# Editing a minibinder against a NadR/Ttd14 AAA domain-containing protein

The surface this binder covers is mostly helical, with patches of aromatic and aliphatic side chains among charged residues and loops. It belongs to a NadR/Ttd14 AAA domain-containing protein from Bacteroidota, and the 66-residue minibinder meets it with two helices.

Target sequence: MVFINYKMPNIRRILITGSPGSGKTTIIRGLRNRGYMVFDEFSRSLIKGFENKNLFLKDPINFSAKLLERRIKQFNDAKKNKKVKNNLVFYDRGIQEISGYLRAIGLENSSWEKKLTDYRYDKVFIAPPWKEIYINDKQRFETYKEAKIYYRFIKASYEIKHELIEIPKIDIESRIDFVESYVL

Starting binder: SREALERRAADYVRRILDLVPEYDRLEARLAEDPGSHEISDAMKEAVDRIDMFYHFWLVTIAALRQ

Predicted structure:
Amino acid sequence: MVFINYKMPNIRRILITGSPGSGKTTIIRGLRNRGYMVFDEFSRSLIKGFENKNLFLKDPINFSAKLLERRIKQFNDAKKNKKVKNNLVFYDRGIQEISGYLRAIGLENSSWEKKLTDYRYDKVFIAPPWKEIYINDKQRFETYKEAKIYYRFIKASYEIKHELIEIPKIDIESRIDFVESYVL
Amino acid sequence: SREALERRAADYVRRILDLVPEYDRLEARLAEDPGSHEISDAMKEAVDRIDMFYHFWLVTIAALRQ
Repeated sequence: MVFINYKMPNIRRILITGSPGSGKTTIIRGLRNRGYMVFDEFSRSLIKGFENKNLFLKDPINFSAKLLERRIKQFNDAKKNKKVKNNLVFYDRGIQEISGYLRAIGLENSSWEKKLTDYRYDKVFIAPPWKEIYINDKQRFETYKEAKIYYRFIKASYEIKHELIEIPKIDIESRIDFVESYVL
Repeated sequence: SREALERRAADYVRRILDLVPEYDRLEARLAEDPGSHEISDAMKEAVDRIDMFYHFWLVTIAALRQ
């Protein structure tokens, strides 16, 4: 039997999305605790951008376009990481959430639309809203209703190019094991 | 209703802007105690809430523009 020459492993991009109040943050934290690399949606500088220079208040569409550019950069940056566990990188939310918003409000930018069709994650997991999580939040049923609307919106945005895997409403360790079972 | 959507959009913006100073205070505290899981977790929770209100704001504005 002849040994095959080593090739650089292909990094696979795994997206975790979901409505707020779905337990997504605890899944992401658990994946990090198991040693996986995760790209966050908001950086320290983006948080400062909400307050500094009033970028969000003065031009929220442009703010959202800049966030989209950041997500695209993070998508491209996956290949720059050679020492990632099991050749997997995880994304906490992604491109299609922001692009779906821009499309829904009628922005006609063929440059963005063409670029967006080139960005496909290898697996997309979606966590549905979980009513019991919302009961323990000061954003009661009103935010749960919005979470359900948001869930359908982001699901539709990702389904254009992806098969979505719904994360079951079970304990956190089992949810993380579920994600690993699909990607390992 | 349109009036209800406008009120919700404004409320989400207010909540985001209230959370940013809280994030800044936590960041300063973490710099003084870099190993604190308590402070690090609180910062992550603040970011998660900003993320929640931003995405709810997005959906609400999209609805208002229909």

None of these binders has been made or assayed, so all structures and outcomes are computed predictions. Each candidate is built on and compared with the current lead, initially the starting binder. Edits always change the binder.

## V47W/F56N

What happens when helix 2 gains one ring and loses another through V47W/F56N?

Result: The candidate ranks worse and is dropped. Binder position 47 trades target F42 for S43 and I47. At position 56, phenylalanine covers target P20, T143, E146 and A147, while asparagine keeps only E146. Lost nonpolar coverage may matter, but either edit could be responsible.

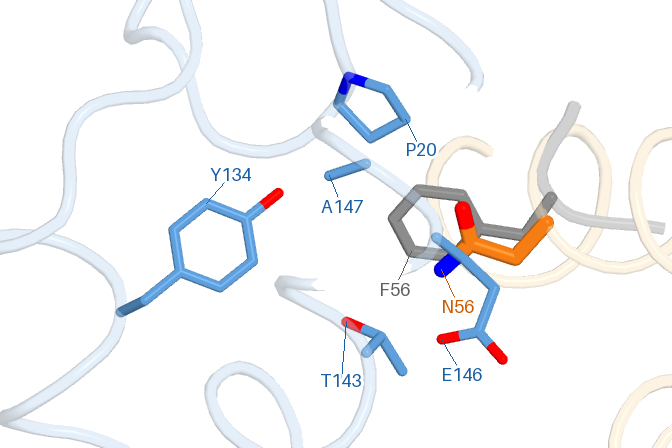
F56N is shown with the old side chain gray, the new one orange, and target residues including P20, T143 and E146 blue. In every panel, a dashed line is a polar contact in that particular model; the text goes by what most predictions agree on, which may be fewer bonds.

## L17I

Does L17I, which moves a side-chain branch on helix 1, matter?

Result: The ranking is about the same, and leucine stays. Both side chains rest against target L57, which seems to accept either shape.

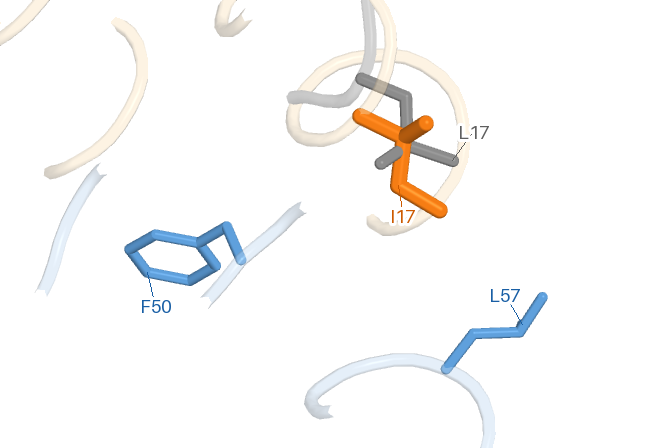
L17I appears beside target F50 and L57.

## E27M/Y54W

How does E27M/Y54W, with an edit on each helix, fare?

Result: By the model, it is less likely to bind, so neither edit is kept. Methionine gives up salt bridges to target R44 and K48. Tryptophan stays among target F50, F56, F63 and L67 but loses F42 and the tyrosine's hydrogen bond to S64. Both edits remove polar interactions, and their effects cannot be separated.

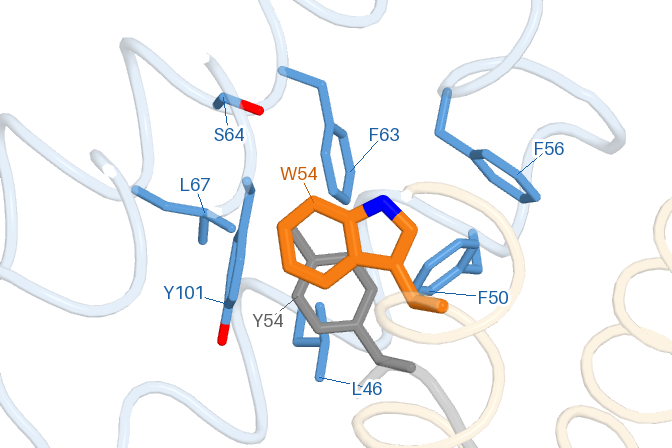
Y54W is drawn among target F50, F56, F63, S64 and L67.

## I16D/E27L

What if I16D/E27L relocates a negative charge along helix 1?

Result: The candidate ranks far worse and is discarded. In the current lead, binder I16 lies against target F50, and binder E27 pairs with target R44 and K48. The variant cannot be placed reliably, so its contacts are unknown. A charge facing a nonpolar ring and missing salt bridges are both plausible costs.

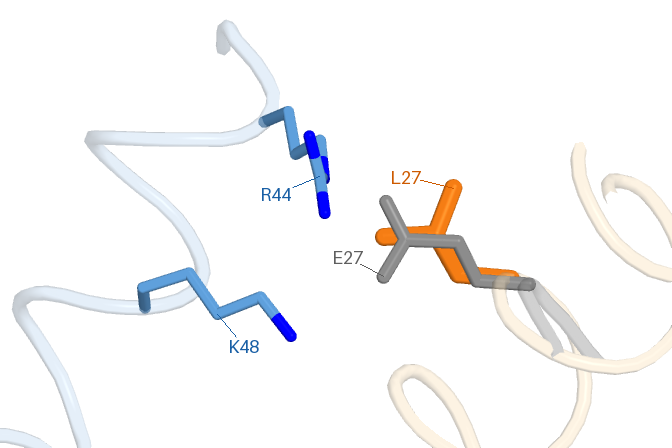
E27L is overlaid on the earlier design's pose, near target R44 and K48.

## L17Y

How does an aromatic ring, introduced by L17Y, suit helix 1?

Result: This candidate ranks far better and becomes the current lead. Leucine touches target L57, whereas tyrosine lies against K53 and F56, perhaps because a broad ring suits the lysine's carbon chain and the neighbouring aromatic. The binder also shifts, bringing its R15 to target F141 and E146 and its L19 to F141, while its R8 and D24 lose salt bridges. The gain may therefore extend beyond the ring.

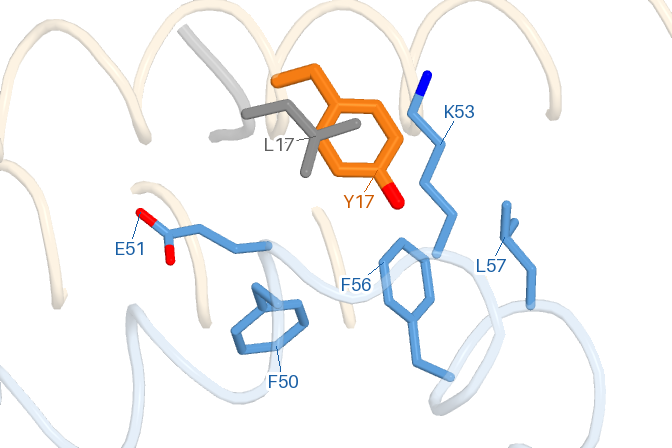
L17Y is shown with target F50, K53, F56 and L57.

## E45R

What does reversing a charge on helix 2 with E45R do?

Result: Binding is predicted to be far less likely, and glutamate stays. It accepts a hydrogen bond from the backbone of target G21, a role arginine's side chain cannot fill. Arginine finds no lasting partner, suggesting that an anchor to this loop is lost.

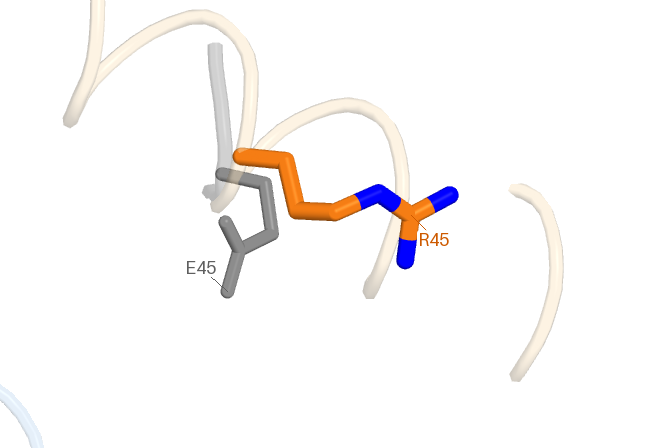
E45R is shown with the old binder overlaid on the new pose.

## Y54F

What follows when Y54F removes a hydroxyl from helix 2?

Result: The candidate ranks far worse and is set aside. Phenylalanine retains target F50, F56, F63 and Y101 and adds F42, but cannot make the tyrosine's hydrogen bonds to S64 and the P60 backbone. The hydroxyl probably holds the ring in position and satisfies polar groups in this largely nonpolar pocket.

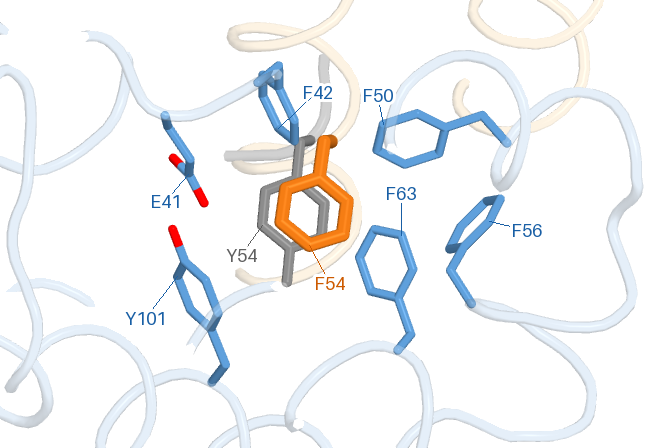
Y54F appears among target F42, F50, F56, F63 and Y101, with the old binder overlaid on the new pose.

## F53L

How does the smaller side chain of F53L do on helix 2?

Result: It ranks about level with the current lead and is not adopted. Phenylalanine touches target F141 and E142, while leucine has no consistent contact. That packing may be dispensable, or offset by gains such as binder M52 meeting target E146.

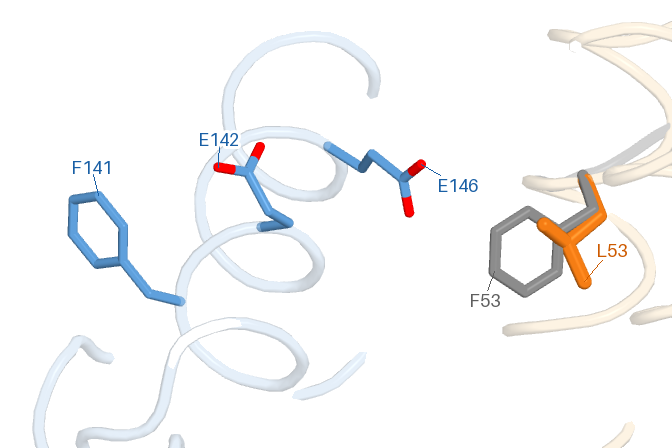
F53L is drawn with target F141, E142 and E146.

## F53Y/A62Y

What comes of putting tyrosines on helix 2 with F53Y/A62Y?

Result: The pair ranks worse and is left behind. Binder Y53 exchanges packing against target F141 and E142 for a hydrogen bond to E146. Binder Y62 settles against target I105, which alanine only grazes. Binder R15, L19 and R49 lose contacts with target F141, possibly outweighing those additions.

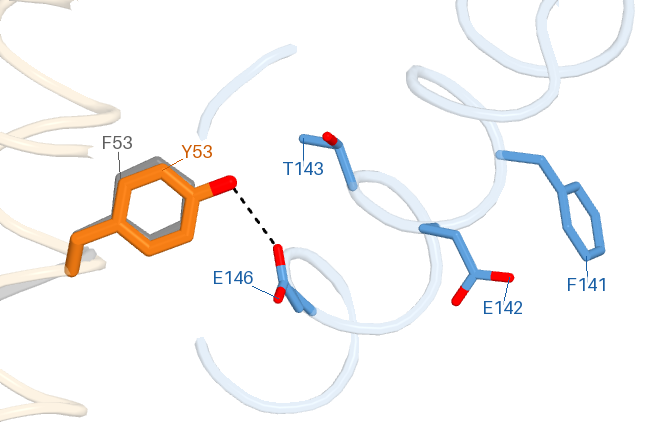
F53Y appears beside target F141, E142, T143 and E146.

## R49Y/H55W

How does the target receive R49Y/H55W in the middle of helix 2?

Result: By the model, this candidate is more likely to bind, and it becomes the current lead. Binder position 49 gives up target F141 and a salt bridge to E142, keeps P20, and gains T143 and Y134, hydrogen-bonding to the latter. Binder W55 keeps histidine's contacts with target Y101, Y150 and F153 and adds I149. Broad rings plausibly fit these aromatic surroundings, though neither edit can be credited alone.

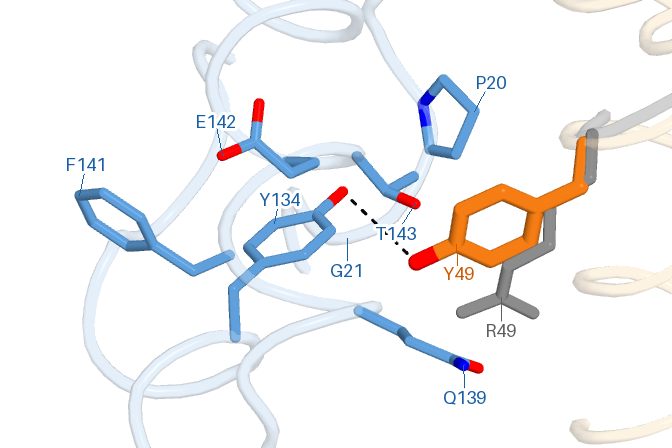
R49Y is shown with target P20, Y134, F141, E142 and T143.

## E45R alongside Y49 and W55

How does E45R behave with binder Y49 and W55 in place?

Result: It ranks worse and is again rejected. Glutamate here hydrogen-bonds to target T25 as well as the G21 backbone, while arginine merely brushes T25. The repeat supports a preference for a hydrogen-bond acceptor.

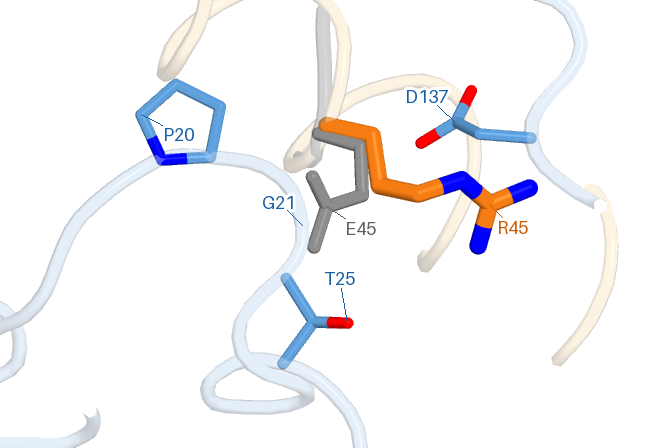
E45R is drawn near target P20, G21, T25 and D137.

## V20W/M52V

What if V20W/M52V adds bulk to helix 1 and trims helix 2?

Result: The model makes binding far less likely, and the current lead stands. Binder W20 keeps target E51 and adds F50. Binder V52 retains target P20 and Y150 but loses methionine's reach to E146 and A147. Short, branched valine may fill this space poorly, or tryptophan may disturb binder Y17, which loses its hold on target F50.

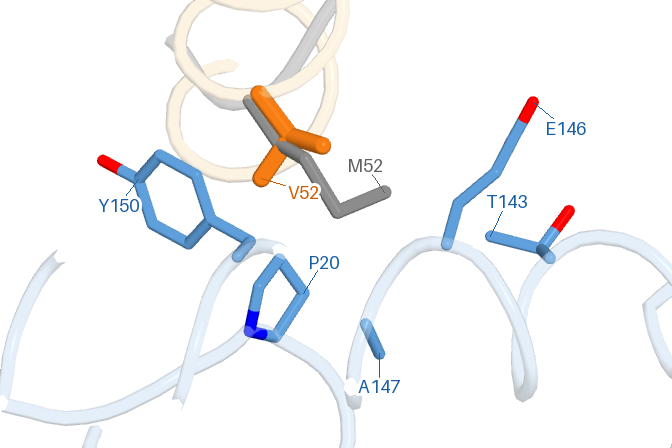
M52V appears with target P20, E146, A147 and Y150.

## I16H

How does a polar ring, introduced by I16H, fare on helix 1?

Result: The candidate ranks worse, so isoleucine remains. Isoleucine touches target F50 and F56, while histidine keeps only F56, and binder Y17 also parts from target F50. This aromatic patch seems to prefer a nonpolar partner, consistent with the candidate containing I16D.

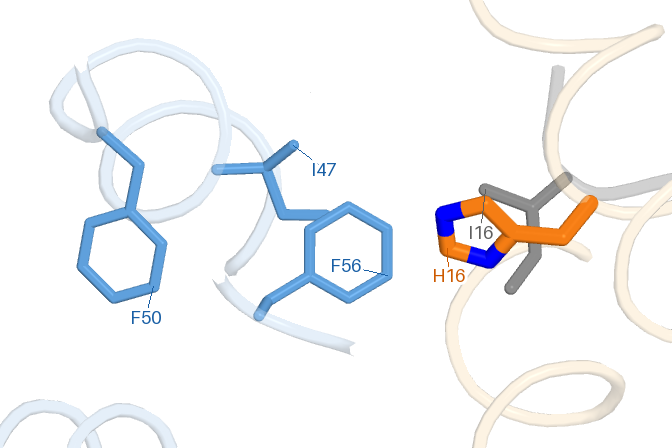
I16H is shown beside target I47, F50 and F56.

## Y17F/D24L

What does making helix 1 less polar with Y17F/D24L change?

Result: Predicted binding is about as likely as before, and neither edit is carried forward. Binder F17 keeps target K53 and F56 but loses the packing and backbone hydrogen bond with F50, suggesting that the ring matters more than the hydroxyl. D24L removes both a salt bridge to target R44 and a like-charge approach to E51, effects that may cancel.

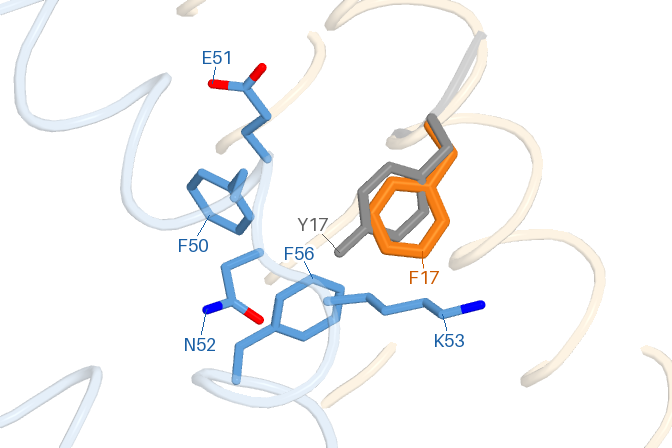
Y17F is drawn with target F50, K53 and F56.

## D41Q/Y54F

What happens when D41Q/Y54F takes a charge and a hydroxyl from helix 2?

Result: The candidate ranks far worse and is not kept. Aspartate touches target T25 and forms a salt bridge with R29, whereas glutamine only skims R29. Binder F54 again lacks the hydrogen bonds to target P60 and S64, and the binder moves. Y54F is costly alone, so it may explain much of this drop.

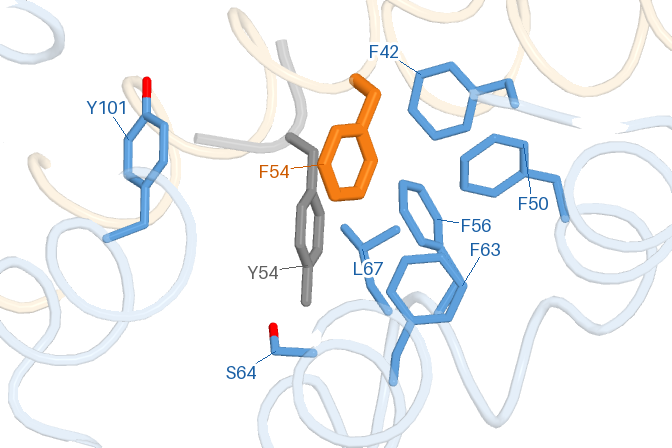
Y54F appears among target F42, F50, F56, F63, S64 and L67.

## The resulting design

The best design carries L17Y/R49Y/H55W. It ranks far better than the start, and its interface is predicted with confidence.

Final binder: SREALERRAADYVRRIYDLVPEYDRLEARLAEDPGSHEISDAMKEAVDYIDMFYWFWLVTIAALRQ

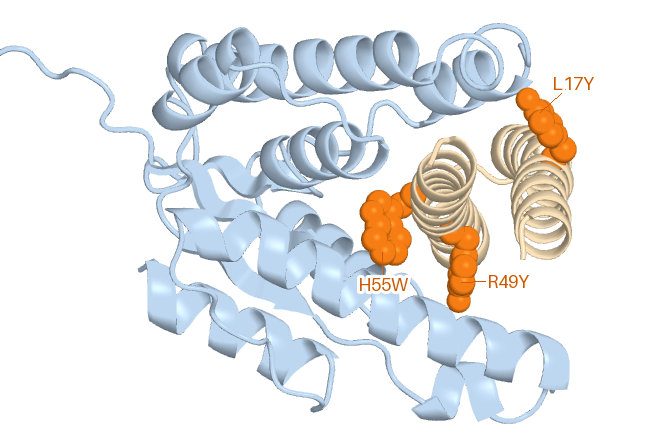
The whole complex shows the target in pale blue and the binder in pale orange, with side chains that differ from the start as orange spheres.

## What does this target want from a binder?

On helix 1, the predictions favor an aromatic ring at position 17 against target K53 and F56, beside a nonpolar residue at 16 covering target F50.

On helix 2, they favor tyrosine at 54, its ring in the aromatic pocket and its hydroxyl bonded to target P60 and S64. They also favor glutamate at 45, accepting hydrogen bonds from target G21 and T25. Binder Y49 and W55 are favored as a pair, facing target Y134 and the patch around Y150. Long, nonpolar M52 and aromatic F56 on the binder look worth keeping, though that evidence comes only from combined edits.

The predictions argue against removing the hydroxyl at binder position 54, placing arginine at 45, or making 16 polar. Leucine at 53 appears tolerated. Extra bulk is no guarantee of a better ranking: the favored designs fit rings against the target's nonpolar patches while preserving the hydrogen bonds of binder E45 and Y54.